Antibody mutations against a Chryseobacterium pentapeptide repeat protein

An arginine, flanked by a lysine and near a glutamate, is the most distinctive residue of this site on a pentapeptide repeat-containing protein from Chryseobacterium. Around it, strands and loops present a mix of hydrophobic and polar side chains to the binder, an antibody Fv. All structures and outcomes here are predictions from computation, and none has been checked by experiment.

Target sequence: MENRFNLYSAIREKSNYTAEDLPGFNETEFNNLVIRSLNLDDLISVKSRYSHVEFNGTSLYSAYFVQTSFQECIFQNVDFTKSNLNNTSFTLCSFISCSFASAEIMGAEITACSFRKCNFKDIIFCDNIIHDTQFEITDHSFSVINDNTEKNVVWLFDQKI

Starting antibody: VH: EVKLVESGGDLVKPGGSLKLSCAASGFSFGFYWMSWVRQTPDKRLEWVATILFGSDDTYYPDSVKGRFTISRDNAKNTLYLQIDSLKSEDTAIYFCARLFVSSPMEYWGQGTSVTVSS VL: DIVMTQSPATLSVTPGDRVSLSCRASQTIDKRLHWYQQKSHESPRLLIKFVNHLESGIPSRFSGSGSGSDFTLSINSVEPEDVGVYYCQNNKDDQYTFGGGTKLEIK

Backbone model:
């Protein structure tokens, strides 16, 4: 808990981090936080658990969330470009105007989520288990979206340029 | 268990104002969109307002825009609807409803009755 | 504004009948079509979202079909408890409009 508390203070005080600036994000829990307008490029947060966390206007460019779970989280205007989200779990999460350009999401479990006006250009989105989720995608050019197991899943592709 | 309880419905005169409330419990209120939907005496349903996670992002149909104001207090788990310049066509049962992002209305309250009569 | 038109306005049936309720949008709404049931003295209840995704706890005799602008709610064997008004709803661009409803009655 000491490391988690210190990192919460660091998040609030800094706008730019590298992965090595934030070593306490692995194998830990984050609850009831709002993370706003931060540059968290290259963040490494593996095997962690986020519950009731809002990311707003935050960059997670090239971040690693491998084996991390998210429950009841909001991602609004978040940049996941080139991030690795393999083997993640998302439950009751919302993604609004987020970019997953060139991201990897493989082996994830996605349940009761909503993706609204999200960018999937060049995404690798494969081998996921998806339940009760809707995807509204603005750009899926050059994407690899296959081998996903879906139940009650809706895909809505925006045809506007 | 998700629970939504509306209150504040009343008999009011045309041109008056009224503020409705919706008390929410059983879920993380600030992580959901909320809406007001009214049912007129002829049983038609009409959506009148939606508010996103914070009070800055609101949507209204043209029929009520400028007269209706939706707001929320996430610390009190309460949704509000301010209705100004009341008209006879505003007579209805007003329901609050919980939505996920860009979803249909999954949970509805019991409704509160508004009657606009001279 | 997208106008949702439902037909018929009233449908009188015998238990066990297969029924179909029509909903038409004034322009394409893709799959953004949902169905609600309202029983007497109750609030509306979501039955089906996104055309054909049945909500948890809703009996399997209910089903939905269609796309674009023409949609159908089907009940393959009506039961007395199904009496009520059925509404379709679109949510394109986060604007919500309801159809006028179809009243289902038992003869």
């Amino acid at each position: 808990m000491e490391n988690r508390f210190n990192l919460y203070s660091a998040i609030r005080e800094k706008s730019n981090y590298t992965a090595e600036d934030l070593p306490g994000f692995n194998e830990t829990e984050f609850n009831n936080l709002v993370i706003r307008s931060l540059n968290l490029d290259d963040l490494i947060s593996v095997k962690s658990r986020y519950s009731h966390v809002e990311f707003n206007g935050t960059s997670l460019y090239s971040a690693y969330f491998v084996q991390t779970s998210f429950q009841e989280c909001i991602f609004q205007n978040v940049d996941f470009t080139k991030s690795n989200l393999n083997n993640t779990s998302f439950t009751l999460c919302s993604f609004i105007s987020c970019s997953f350009a060139s991201a990897e999401i493989m082996g994830a479990e996605i349940t009761a989520c909503s993706f609204r006006k999200c960018n999937f250009k060049d995404i690798i989105f494969c081998d996921n288990i998806i339940h009760d989720t809707q995807f509204e995608i603005t750009d899926h050019s050059f994407s690899v979206i296959n081998d996903n197991t879906e139940k009650n899943v809706v895909w809505l592709f925006d045809q506007k340029i | 268990e998700v629970k939504l309880v509306e209150s504040g419905g009343d008999l009011v005169k045309p041109g008056g104002s009224l503020k409705l409330s919706c008390a929410a419990s059983g879920f993380s209120f600030g992580f959901y969109w909320m809406s007001w939907v009214r049912q007129t005496p002829d049983k038609r349903l009409e959506w009148v307002a939606t508010i996103l996670f914070g009070s800055d992002d609101t949507y209204y149909p043209d029929s009520v825009k400028g007269r209706f104001t939706i707001s929320r207090d996430n610390a009190k788990n309460t949704l509000y609807l301010q209705i100004d310049s009341l008209k006879s066509e505003d007579t209805a049962i007003y329901f609050c409803a919980r939505l996920f992002v860009s979803s249909p209305m999954e949970y509805w309250g019991q409704g509160t009755s508004v009657t606009v009569s001279s | 504004d997208i106008v949702m038109t439902q037909s018929p306005a009233t449908l009188s049936v015998t238990p066990g009948d297969r029924v179909s309720l029509s909903c038409r949008a004034s322009q394409t709404i893709d799959k953004r079509l949902h169905w609600y049931q309202q029983k007497s003295h109750e609030s509306p209840r979501l039955l089906i979202k996104f055309v054909n995704h049945l909500e948890s706890g809703i009996p399997s005799r209910f089903s939905g079909s269609g796309s674009g602008s023409d949609f159908t709610l089907s009940i393959n064997s009506v039961e007395p408890e199904d009496v009520g008004v059925y509404y379709c709803q679109n949510n394109k661009d986060d604007q919500y409009t309801f159809g006028g409803g179809t009243k289902l009655e038992i003869k």

Antibody residues carry H: for the heavy chain or L: for the light chain, while residues without a prefix belong to the target. Numbering is sequential along each chain and follows no antibody scheme. Each mutant is built on and compared with the reference, the best design so far, which is initially the starting antibody.

L:D94N is predicted to weaken binding greatly. In the reference, L:Asp94 of CDR-L3 forms a salt bridge with the site's arginine, Arg116. The mutant cannot be placed on the target with confidence, so its contacts are unknown. Asparagine keeps the size of aspartate but drops the charge, which suggests that the charge is what matters.

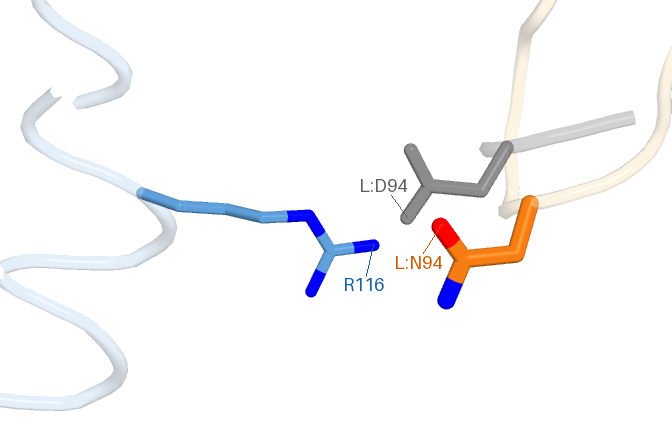
L:D94N beside Arg116, with the old side chain in gray, the new one in orange and target residues in blue. Here and below, any dashes link polar atoms that lie close in one sampled model; the description keeps to bonds found in a majority of the models.

H:Y32E brings a large predicted loss. H:Tyr32 in CDR-H1 only grazes Leu92, and the glutamate mutant yields no reliable complex. So light a contact hardly explains the result. The ring may support the antibody's own loops, or an acid may be unwelcome near Leu92 and Glu72.

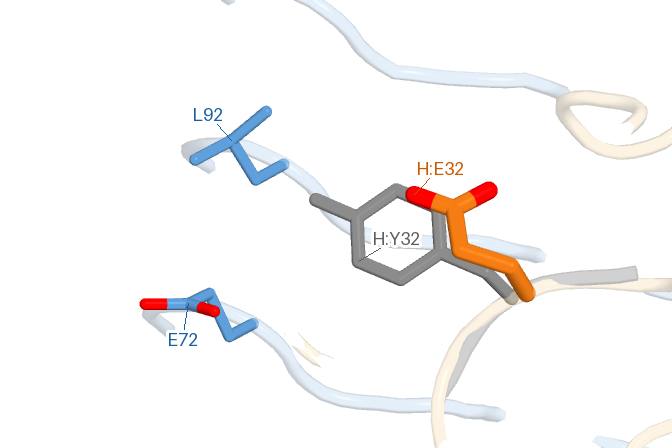
H:Y32E with target residues Glu72 and Leu92.

With H:F31R, predicted binding is essentially unchanged. H:Phe31 in CDR-H1 lies against His52, Glu72, Cys73 and Ile74. Arginine keeps the packing with His52 and Ile74 and hydrogen-bonds to the backbone of His52 and Glu72. Nearby, H:Phe53 gains contact with Ser94, while H:Ser28 loses its hydrogen bond to His52. These exchanges appear to balance, and the reference keeps phenylalanine.

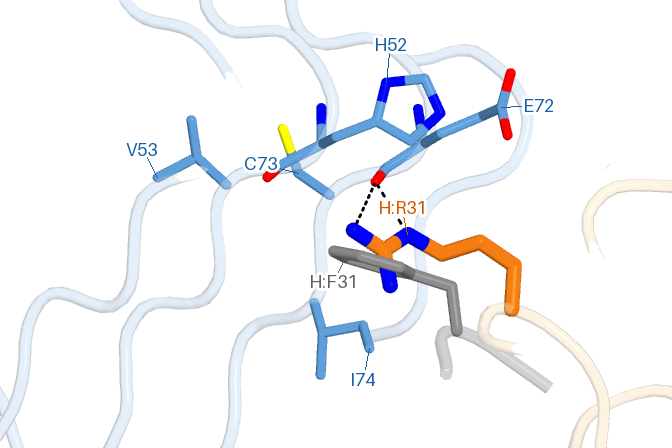
H:F31R with target residues His52, Glu72, Cys73 and Ile74.

H:S102D is predicted to boost binding greatly. H:Ser102 in CDR-H3 hydrogen-bonds to Arg116 and, through its backbone, to Gln134. Aspartate instead forms a salt bridge with Arg116, at the price of approaching the like-charged Glu136. H:Val101 loses its backbone hydrogen bonds to Ser114 and Gln134, while new hydrogen bonds link H:Ser103 to Gln134 and L:Lys31 to the Trp155 backbone. The added charge pairing probably outweighs the costs. This mutant becomes the reference.

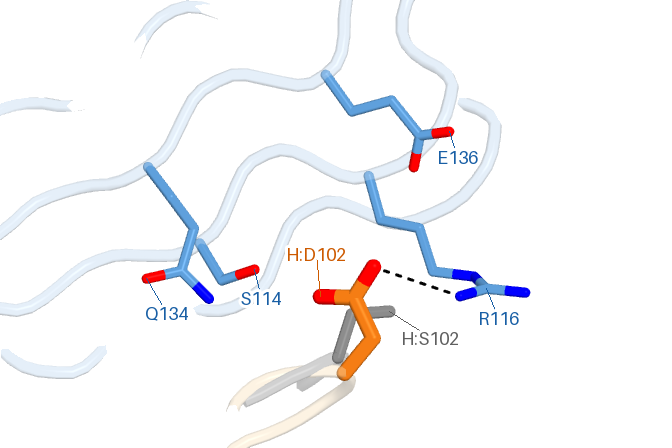
H:S102D with target residues Ser114, Arg116, Gln134 and Glu136.

Predicted affinity decreases with H:D102T. Threonine rests against Arg116 and hydrogen-bonds to Ser114 and Gln134, but it cannot form the salt bridge that aspartate makes. Even with the repulsion from Glu136 removed, neutral hydrogen bonds seem a poor substitute for a negative charge here. H:Asp102 stays.

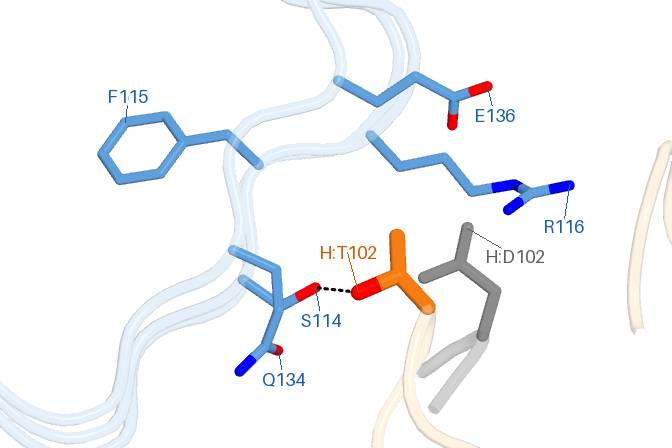
H:D102T with target residues Ser114, Arg116, Gln134 and Glu136.

L:D94E leaves predicted binding about the same. Glutamate preserves the salt bridge to Arg116, and its longer chain also packs against that residue and reaches Lys117 for another salt bridge. Set beside the asparagine mutant, this suggests that charge matters more than reach at this position. The reference retains aspartate.

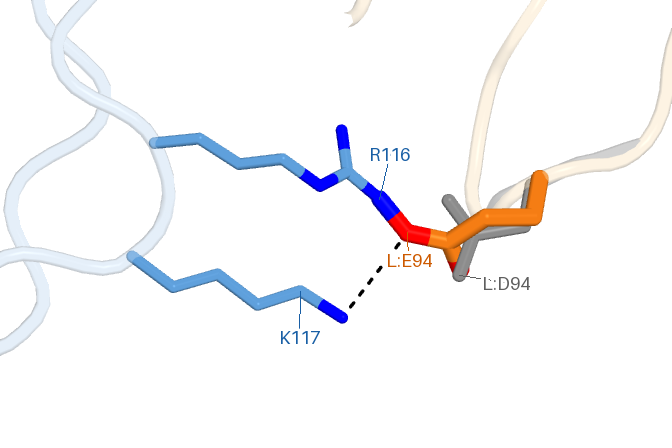
L:D94E with target residues Arg116 and Lys117.

H:F53V is predicted to diminish binding sharply. The ring of H:Phe53 in CDR-H2 covers Ile74 and Ile96, and with valine no dependable binding arrangement emerges. Valine is hydrophobic too, but is probably too short to cover this pair of isoleucines. Phenylalanine remains.

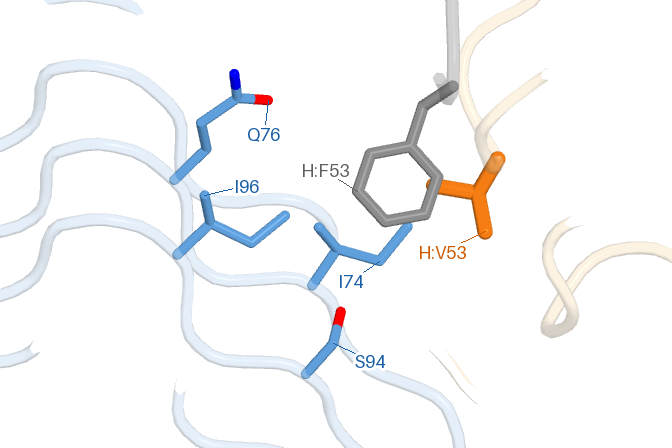
H:F53V with target residues Ile74, Gln76, Ser94 and Ile96.

H:Y59H makes little difference to predicted affinity. H:Tyr59 in CDR-H2 only brushes Arg116, and histidine has no persistent contact with the target. The position appears peripheral, and the mutation is not carried forward.

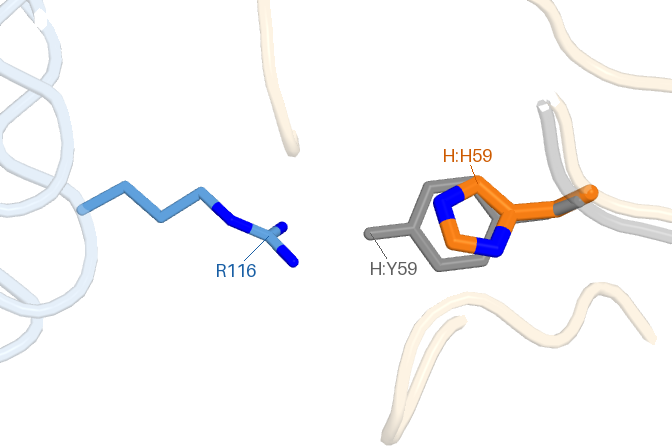
H:Y59H with target residue Arg116.

Predicted binding is improved by L:H53Q. L:His53 in CDR-L2 sits against Asn152 and Val154, whereas glutamine touches only Asn152. Meanwhile L:Lys31 gains packing with Val154 and gives up its hydrogen bond to the Trp155 backbone. A flexible amide may suit this polar edge better than a ring, though the contacts do not clearly account for the gain. The new reference carries H:S102D/L:H53Q.

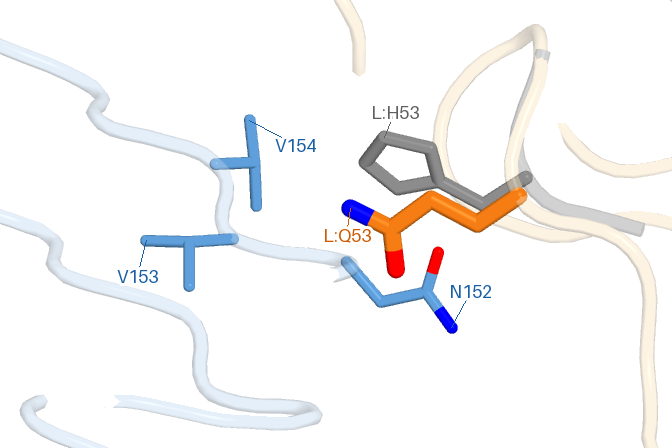
L:H53Q with target residues Asn152, Val153 and Val154.

H:Y32F has no appreciable effect on predicted binding. In this reference H:Tyr32 makes only glancing contact with Glu72 and Leu92, and phenylalanine makes none that lasts. The hydroxyl therefore seems dispensable, and the glutamate mutant's loss more likely reflects the missing ring or the added charge. Tyrosine is kept.

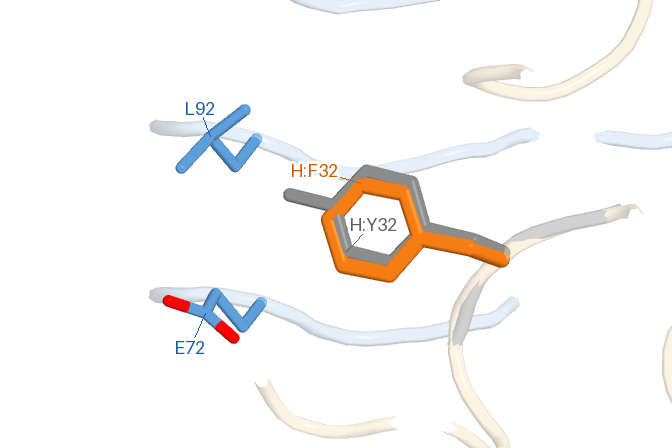
H:Y32F with target residues Glu72 and Leu92.

A large predicted loss follows from H:F100V. H:Phe100 in CDR-H3 fits against Leu92, Cys93, Cys113 and Ser114, in the middle of the site. The valine mutant has no trustworthy placement on the target. As at H:53, a short branched side chain probably cannot fill the space that a broad ring occupies. The reference is unchanged.

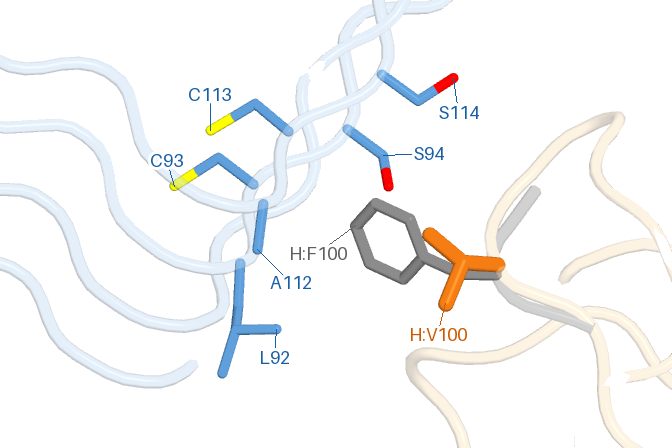
H:F100V with target residues Leu92, Cys93, Cys113 and Ser114.

L:D94E, now on the reference containing L:Gln53, again leaves predicted affinity level. Glutamate pairs with Arg116 as aspartate does, this time without the bridge to Lys117, and L:Asp30 gains contact with Leu156. Either acid appears adequate, whether or not it reaches the lysine. Aspartate stays in place.

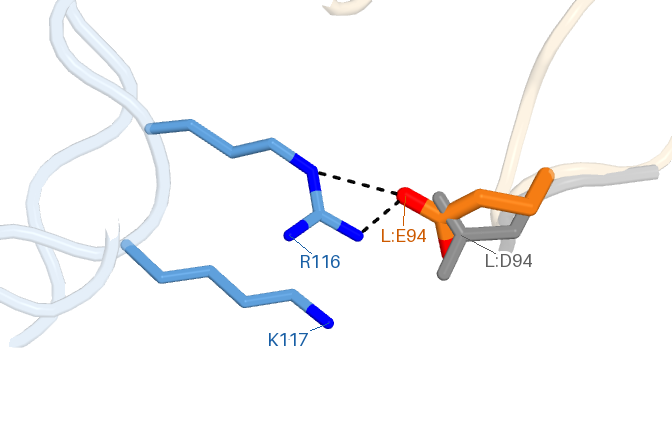
L:D94E with target residues Arg116 and Lys117.

L:F50T is predicted to weaken binding substantially. L:Phe50 in CDR-L2 spans Gln134 and Val154, but threonine reaches only Val154. Other contacts go as well: H:Phe100 with Cys93, L:Lys31 with Val154, and the hydrogen bond from H:Ser103 to Gln134. Losses in both chains suggest that this ring helps seat the whole Fv, and the reference keeps it.

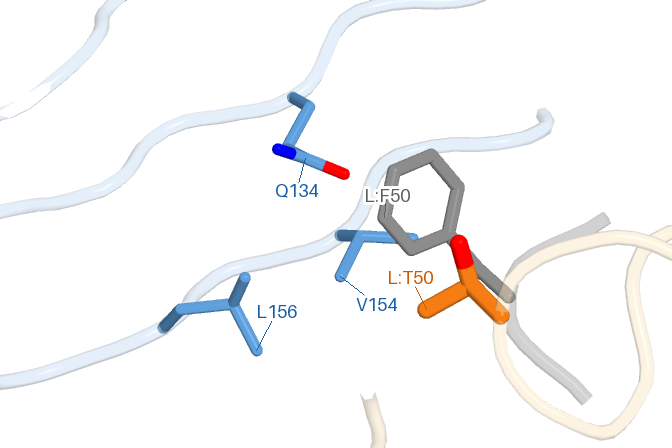
L:F50T with target residues Gln134, Val154 and Leu156.

H:F31I gives a predicted gain. Isoleucine keeps the packing of H:Phe31 against Glu72 and Ile74 but no longer touches His52 or Cys73. H:Phe53 picks up contact with Gln76, and H:Ser103 loses its hydrogen bond to Gln134. Since arginine is also tolerated, this position evidently needs no ring. A compact hydrophobe may let the neighboring loops settle better, although the contacts alone leave the cause uncertain. This mutant becomes the reference.

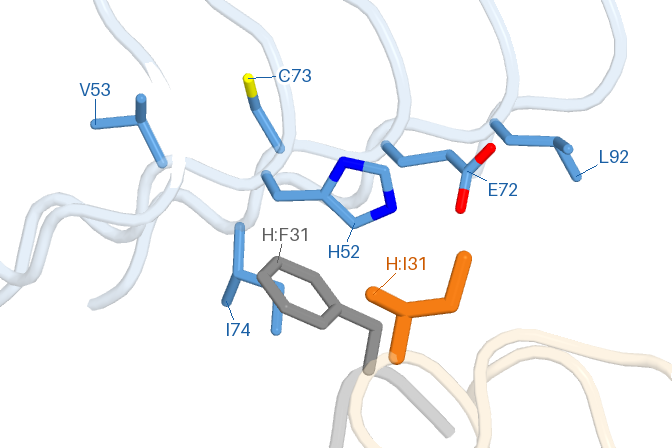
H:F31I with target residues His52, Glu72, Cys73 and Ile74.

The best design overall is H:F31I/H:S102D/L:H53Q. Its predicted binding is greatly improved over the starting antibody, and its interface is modelled with confidence.

Final antibody: VH: EVKLVESGGDLVKPGGSLKLSCAASGFSFGIYWMSWVRQTPDKRLEWVATILFGSDDTYYPDSVKGRFTISRDNAKNTLYLQIDSLKSEDTAIYFCARLFVDSPMEYWGQGTSVTVSS VL: DIVMTQSPATLSVTPGDRVSLSCRASQTIDKRLHWYQQKSHESPRLLIKFVNQLESGIPSRFSGSGSGSDFTLSINSVEPEDVGVYYCQNNKDDQYTFGGGTKLEIK

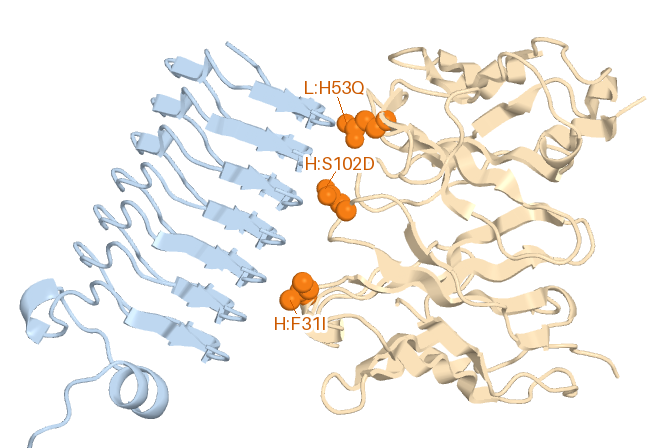
The whole final complex, with the target in pale blue, the antibody in pale orange and the side chains that differ from the start as orange spheres.

Against this target, the predictions favor negative charge around Arg116, supplied by aspartate at H:102 and either aspartate or glutamate at L:94. They also favor keeping phenylalanine at H:53 over Ile74 and Ile96, at H:100 against Leu92, Cys93, Cys113 and Ser114, and at L:50 across Gln134 and Val154. H:Trp33 and H:Val101 also pack against Arg116, and L:Arg32 pairs with Glu136, but these residues are never varied, so their contributions are unknown.

At the edges, the predictions prefer isoleucine at H:31 beside Ile74 and glutamine at L:53 beside Asn152. They accept either tyrosine or phenylalanine at H:32, and tyrosine or histidine at H:59. They argue against neutralizing either acid at Arg116, replacing the phenylalanines at H:53, H:100 or L:50 with small side chains, and putting glutamate at H:32.